Interviewer: What is the target?

Designer: It is the beta subunit of translation initiation factor 2, which helps start protein synthesis. The site combines a helical stretch near the N-terminus with cysteine-containing loops near the C-terminus.

Interviewer: The target sequence is MDLKNYDDLLDEAYNKIPENVKQSSRFEIPNVKLRYEGKNTYITNFNKIIDTLNRSRKHFIGIFLKNVGTMGEIRGNQLFLKSRFKHTVLDRLIKEYAKEYILCNVCNKPDTRITKEGRKQVLKCTACGARTEIKEK

The starting binder, with 70 residues in three helices, is SEAMKTARYERAIALIERAREIQRQPPPFSKREQRQIWRELMELIRLIDAGDFAAFDRLHARMIERFGLQ

Predicted starting complex, target first:
């Protein structure tokens, strides 16, 4: 008779996976690069950050600007902010966006998309199949 | 390539984590389903090792569809 329980069987599969894969991370968000102009801030590497996040510009900006608490808009390849901000503040807010809208709550992979199911927004993971409600704020 | 294998190993890990998470929620997988999931996870890993990425992608797609319905 089979003496292994389900957790032991899952561990068996996990143990066949190369160790170097278990330690790697493919998802690293670039730190912001800033330029100040008077009382204003430009995120000069905005396109690189958006490419890494792999979300629409509108979705990111709508949430990011609300969290930053200032007016802003895309100007060329940069994001304009109508105030001065330290890079540490902006880096933190971008990481908070990723934690809430990109990273799967089950497997922590960034392979996700946002869909509407009725009146709810759902984060669907294409790596593990998990579905997590995104709570409206 | 090694990059293509690495990406697919990461997806297998993600499925293992999801499989554990489903068991903590009602309704959990039955004993019969648990053995089927284990066989499918082992097959996914074998397919990566064999370099049969098309077969991996097909099996993975079926598993995430089923896991999304839980």
């Amino acid at each position: 008779m089979d003496l292994k329980n389900y957790d032991d069987l899952l561990d068996e599969a996990y143990n066949k996976i190369p160790e170097n894969v278990k330690q790697s991370s493919r998802f690293e968000i670039p730190n912001v690069k800033l330029r100040y102009e008077g009382k204003n801030t430009y995120i000069t590497n905005f396109n690189k950050i958006i490419d890494t996040l792999n979300r629409s510009r509108k979705h990111f900006i709508g949430i990011f600007l609300k969290n930053v608490g200032t007016m802003g808009e895309i100007r060329g390849n940069q994001l304009f902010l109508k105030s001065r901000f330290k890079h540490t503040v902006l880096d933190r807010l971008i990481k908070e966006y990723a934690k809430e809208y990109i990273l799967c709550n089950v497997c922590n992979k960034p392979d996700t998309r946002i869909t509407k199911e009725g009146r709810k927004q759902v984060l669907k993971c294409t790596a593990c199949g998990a579905r997590t409600e995104i709570k409206e704020k | 390539s090694e990059a293509m294998k690495t990406a697919r190993y990461e997806r297998a890990i993600a499925l293992i984590e999801r499989a554990r998470e489903i068991q903590r929620q009602p309704p959990p997988f039955s004993k019969r389903e648990q053995r089927q999931i284990w066989r499918e996870l082992m097959e996914l890993i074998r397919l990566i090792d064999a370099g049969d990425f098309a077969a991996f992608d097909r099996l993975h797609a079926r598993m995430i569809e089923r896991f999304g319905l839980q």

How do they meet?

Designer: The binder's first helix spans both parts of the site. Its second lies against the target's helical stretch, and its third reaches the loop around target Cys128. All structures and outcomes here are a model's predictions, plausible but untested by experiment. Each step edits the binder and is compared with the parent sequence, the best so far.

Interviewer: We begin with R18T/A19L in the first helix. Arg18 lies against target Val106, Cys128 and Ala130, and Ala19 against target Leu10. What happens?

Designer: Computed binding goes down sharply. Thr18 finds no steady partner, Leu19 makes a backbone hydrogen bond to target Tyr6, and the binder shifts. Threonine is probably too short to cover arginine's patch, though the larger leucine may contribute.

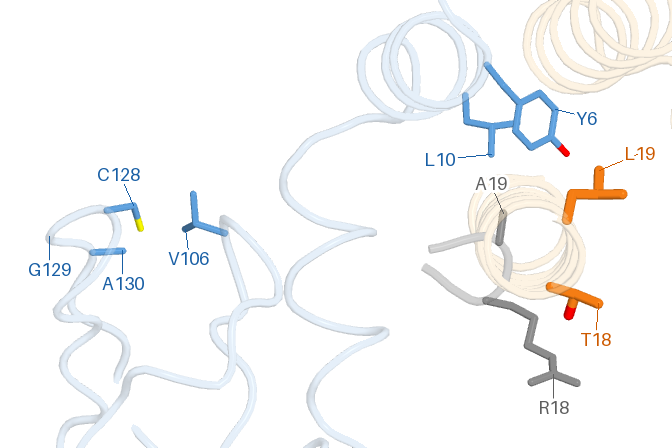
R18T/A19L near target Tyr6, Leu10, Val106 and Cys128, with old side chains gray, new ones orange and target residues blue. Here and below, any dashes link polar atoms that lie close in one sampled model; the text counts only contacts that most of the models share.

Interviewer: What about Y9F/I16F? In the same helix, Tyr9 touches target Ile17, Pro18 and Val21, and Ile16 touches target Ala13 and Tyr14.

Designer: It ranks about the same, so the parent stays. Phe9 keeps tyrosine's partners, suggesting the hydroxyl is dispensable. Phe16 additionally reaches target Leu10 and Ile17, but some packing elsewhere disappears.

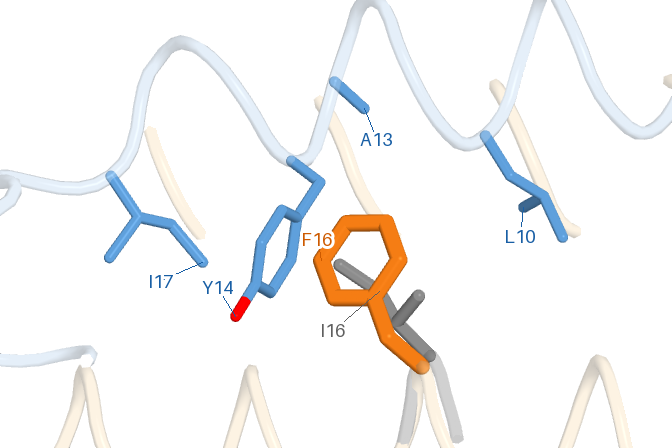
I16F beside target Leu10, Ala13, Tyr14 and Ile17.

Interviewer: Y9E/I64L changes Tyr9 again, along with third-helix Ile64, which rests on target Thr126, Cys128 and Gly129.

Designer: Computed binding is essentially unchanged, and neither edit is kept. Glu9 still meets target Pro18 and Val21, and Leu64 retains target Thr126 and Cys128. Apparently position 9 needs no ring, and a similar hydrophobic side chain serves at 64.

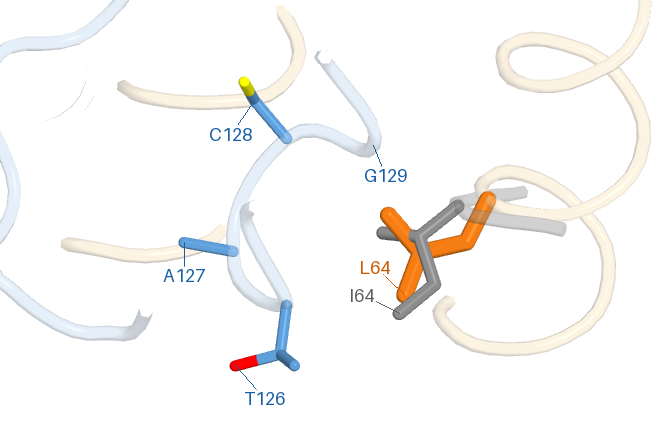
I64L beside target Thr126, Cys128 and Gly129.

Interviewer: And E10N/E17G, in the first helix? Glu10 forms a salt bridge with target Arg26 and a hydrogen bond with target Ser24. Glu17 touches target Cys107.

Designer: The modelled interaction gets weaker, and the edits are dropped. The binder moves, Asn10 only grazes target Val21, and Gly17 has no lasting contact. Losing the charge pair could explain it, as could putting flexible glycine in a helix.

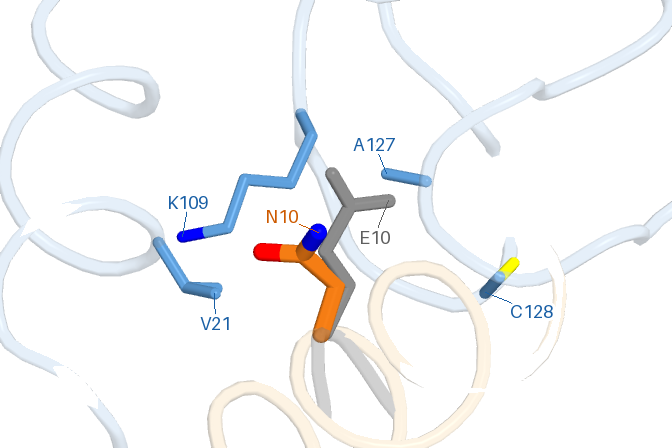
E10N with target Val21, Lys109, Ala127 and Cys128.

Interviewer: Take R11F/M42T. Arg11 pairs with target Asp111, while Met42, in the second helix, lies on target Glu12, Ala13 and Lys16.

Designer: The modelled interface deteriorates badly. In a shifted pose, Phe11 meets target Asn108 and Thr42 just brushes target Lys16. Phenylalanine cannot replace a salt bridge and threonine lacks methionine's reach, so either may be responsible.

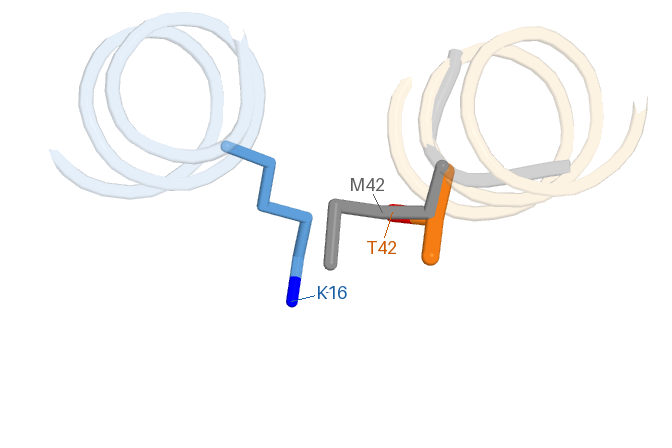
M42T near target Lys16.

Interviewer: How does L15M/W38S fare? First-helix Leu15 contacts target Cys128, and second-helix Trp38 covers target Leu9 and Glu12.

Designer: It ranks far worse. Met15 loses steady contact, Ser38 keeps only target Leu9, and the binder is displaced. Trading a broad ring for a small polar group plausibly removes support, though the edits cannot be separated.

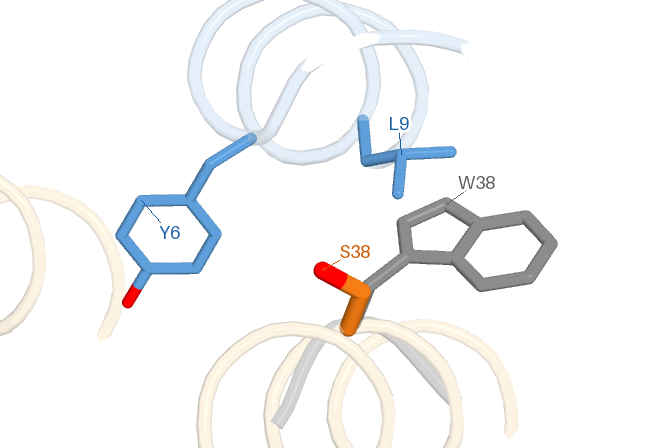
W38S near target Tyr6 and Leu9.

Interviewer: Next is T6F/I64A. Thr6, early in the first helix, touches target Val21, and Ile64 sits on the target's Cys128 loop.

Designer: This is predicted to impair binding severely. Phe6 meets target Asn20 and Val21, but Ala64 no longer reaches the loop, and binder Ala14 loses target Cys107, Ala127 and Cys128. Since leucine is tolerated at 64, lost bulk there is a reasonable suspect.

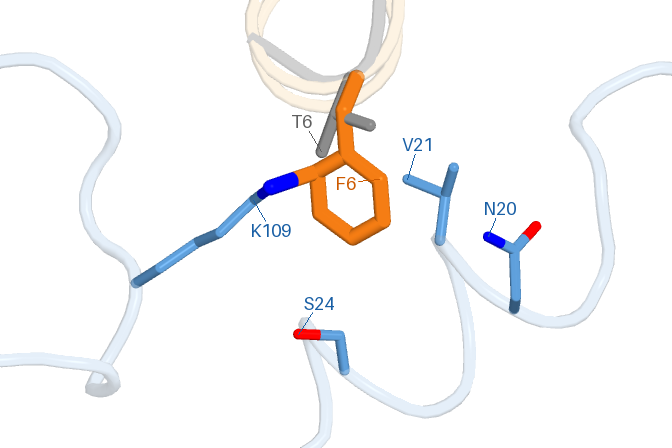
T6F with target Asn20, Val21, Ser24 and Lys109.

Interviewer: What of R18Y/L41M? Arg18 covers the target's Val106 patch, and second-helix Leu41 lightly touches target Leu10 and Ala13.

Designer: Computed binding goes down a long way. Met41 remains marginal, while Tyr18 has no stable contact and the binder shifts. A rigid ring may fit here less readily than flexible arginine.

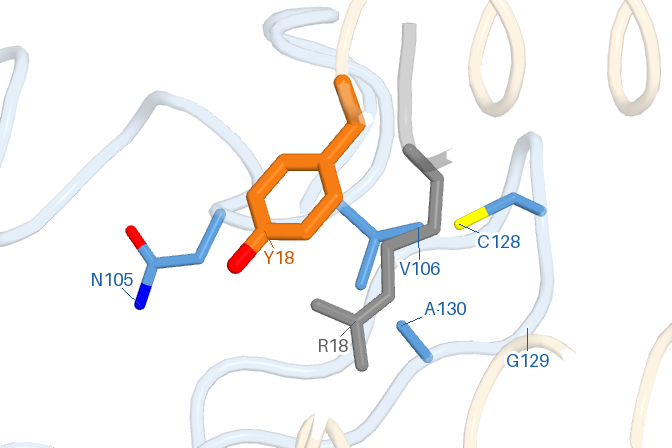
R18Y near target Val106, Cys128 and Ala130.

Interviewer: Then comes I45A/H60Y. Second-helix Ile45 contacts target Ala13, Lys16 and Ile17. Third-helix His60 hydrogen-bonds to the backbone of target Ala127.

Designer: The modelled interaction gets much weaker. Ala45 only skims target Lys16, and Tyr60 has no steady partner. The likely cost is lost hydrophobic packing on one side of the site, a lost hydrogen bond on the other, or both.

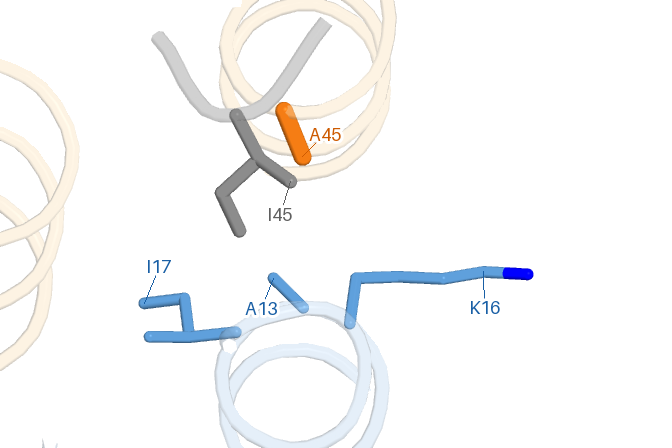
I45A near target Ala13, Lys16 and Ile17.

Interviewer: Consider E10Y/A12L. Glu10 has its salt bridge to target Arg26, and nearby Ala12 is just within reach of target Ile17.

Designer: It ranks worse, leaving the starting binder as parent. Leu12 packs against target Ile17, but Tyr10 lies on target Val21 and Ser25, and the pose changes. As with asparagine, removing the charge at 10 may be the problem.

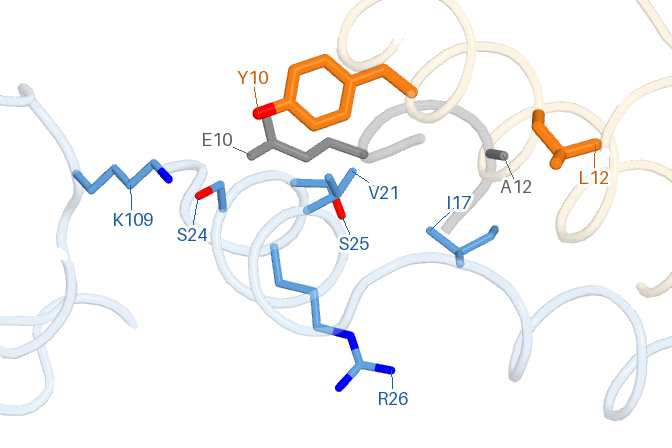
E10Y/A12L with target Ile17, Val21, Ser25 and Arg26.

Interviewer: And E10D/I37V? That changes the same Glu10, plus second-helix Ile37, which grazes target Tyr6.

Designer: Computed binding goes up, and this becomes the parent sequence. Asp10 gives up the hydrogen bond to target Ser24 but forms salt bridges with both target Arg26 and Lys109. Val37 settles against target Tyr6. The shorter acid seems well placed between the positive charges, although valine may share the credit.

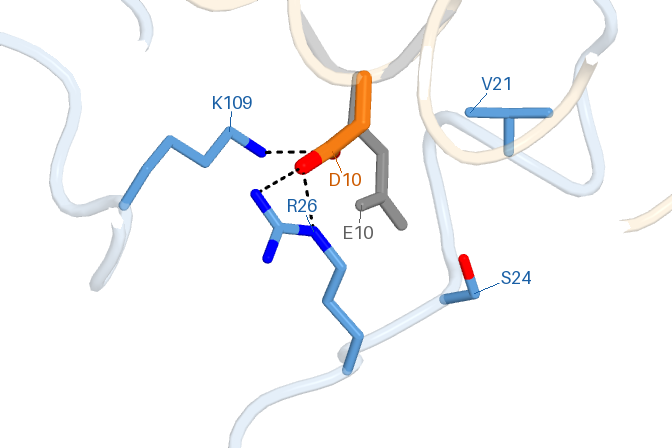
E10D with target Ser24, Arg26 and Lys109.

Interviewer: On that parent comes A12L/E21Q. Ala12 is at the edge of target Ile17, and first-helix Glu21 touches target Val106.

Designer: The modelled interface improves, so both edits join the parent sequence. Leu12 packs against target Ile17, and Gln21 keeps target Val106. Added hydrophobic contact may help, as may removing a charge beside valine. Leu12 also appears in the poorer E10Y/A12L design, so any benefit from it seems unable to offset Tyr10.

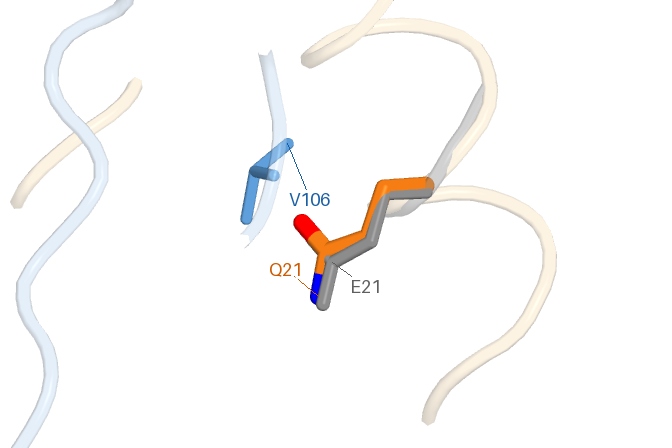
E21Q beside target Val106.

Interviewer: What does A14Y/G68K do? First-helix Ala14 nestles among target Cys107, Lys109, Ala127 and Cys128. Gly68, ending the third helix, lightly touches target Gly129 and Arg131.

Designer: It is predicted to impair binding greatly. Neither new residue holds a contact, the binder shifts, and its Asp10 loses target Lys109. Tyrosine probably cannot fit alanine's space, and lysine near target Arg131 could add repulsion.

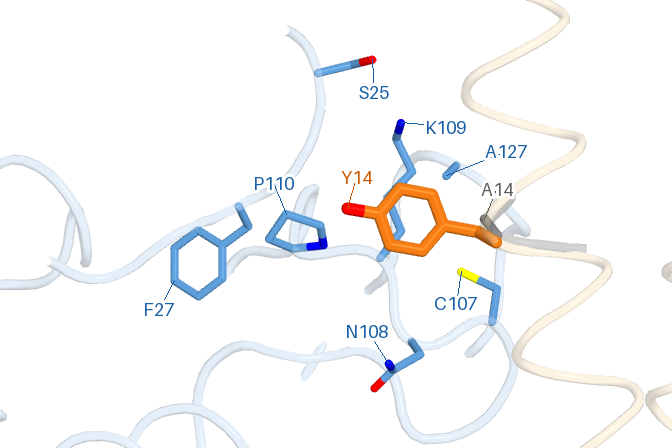
A14Y near target Cys107, Lys109 and Ala127.

Interviewer: Y9M/A14V changes that same Ala14, together with Tyr9 on target Ile17, Pro18 and Val21.

Designer: This ranks far worse. Met9 keeps target Pro18 and Val21, and Val14 retains alanine's partners, but binder Glu17 loses target Cys107. The contacts explain little of so large a drop. Since position 9 tolerates other changes, crowding by valine is the likelier cause.

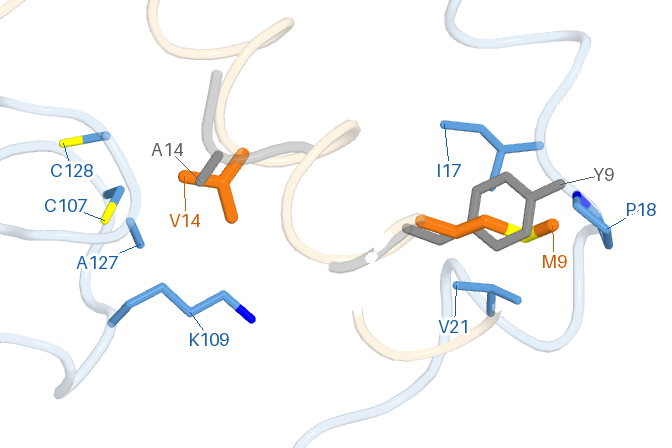
Y9M/A14V with target Pro18, Val21, Cys107 and Cys128.

Interviewer: How about R11H/H60N? In this parent, Arg11 pairs with target Asp111 and hydrogen-bonds to the backbone of target Thr126. His60 bonds to the backbone of target Ala127.

Designer: The modelled interface deteriorates markedly. Both replacements lose steady contact, and the binder moves. They are probably too short to reproduce those bonds, and histidine is mostly uncharged.

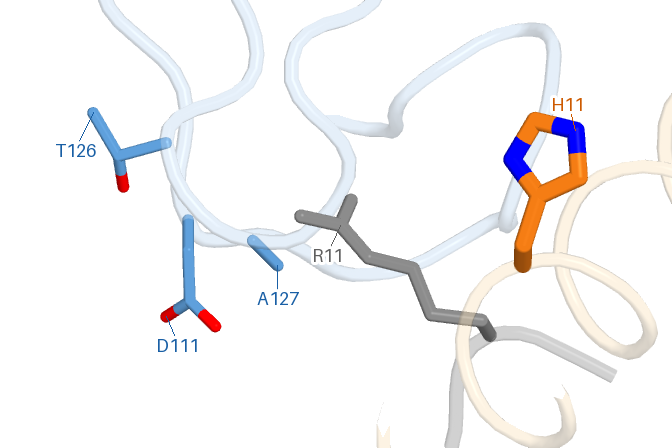
R11H near target Asp111, Thr126 and Ala127.

Interviewer: What happens with P26A/Q34A? Pro26 is in a binder loop with no steady target contact, and second-helix Gln34 touches target Tyr6.

Designer: Computed binding holds level, so the parent is retained. Ala26 stays clear of the target and Ala34 still touches target Tyr6, suggesting that neither original side chain is essential.

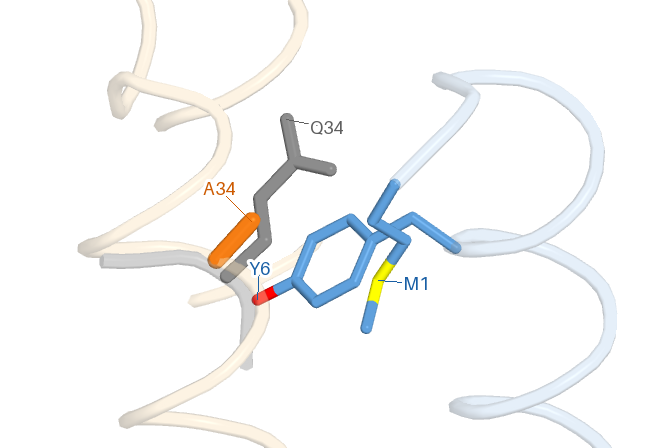
Q34A near target Met1 and Tyr6.

Interviewer: And I13M/R18Y? First-helix Ile13 contacts target Tyr14, Ile17, Val21 and Lys22, while Arg18 lies on target Val106, Cys128 and Ala130.

Designer: The modelled interaction gets weaker, and the edits are discarded. Both new residues keep the same partners, so the contacts do not explain the decline. Tyrosine can reach the patch in this design, though perhaps with a poorer fit, and methionine may pack less snugly than isoleucine.

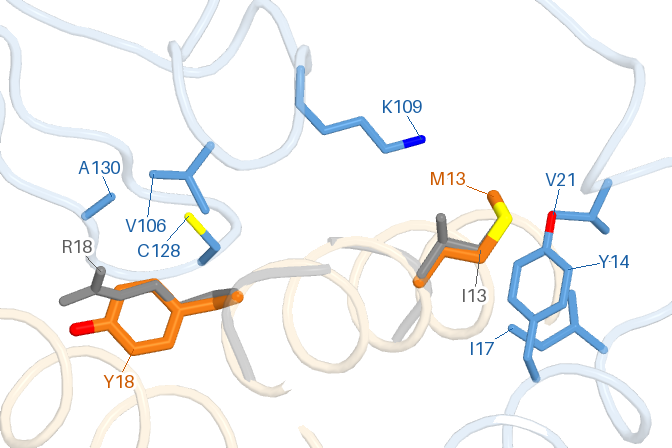
I13M/R18Y with target Tyr14, Ile17, Val106 and Cys128.

Interviewer: Which design is best overall?

Designer: The one carrying E10D/A12L/E21Q/I37V, which ranks far better than the start and has a confidently predicted interface. Its sequence is SEAMKTARYDRLIALIERARQIQRQPPPFSKREQRQVWRELMELIRLIDAGDFAAFDRLHARMIERFGLQ

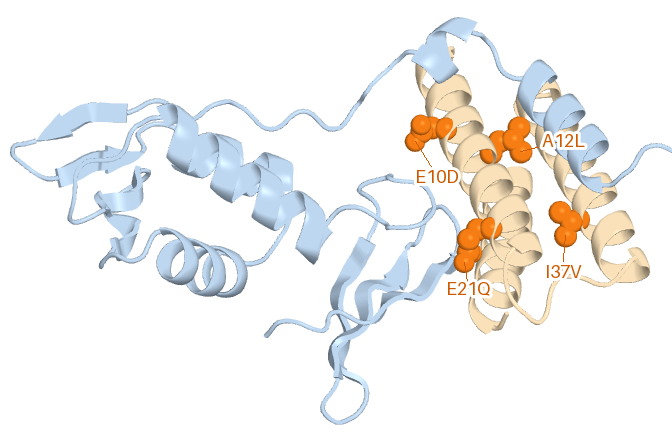
The final complex, with the target pale blue, the binder pale orange and side chains that differ from the start as orange spheres.

Interviewer: What does this target want from a binder?

Designer: Every edit comes paired with another, so individual preferences are inferences. Around the target's cysteine loops, the predictions favor a small alanine at binder position 14, arginine at 18, histidine at 60 for the backbone hydrogen bond, and isoleucine or leucine at 64. They favor complementary charges, with Asp10 facing target Arg26 and Lys109, and Arg11 facing target Asp111.

Against the target's helical stretch, they favor substantial hydrophobic side chains, such as binder Leu12, Ile13, Trp38, Met42 and Ile45. Neutral Gln21 and compact Val37 accompany the predicted gains, while binder positions 9, 16, 26 and 34 allow some variation. The predictions argue against enlarging residue 14, removing the charges at 10 or 11, replacing Arg18 or His60, and shrinking the side chains at 38, 42, 45 or 64.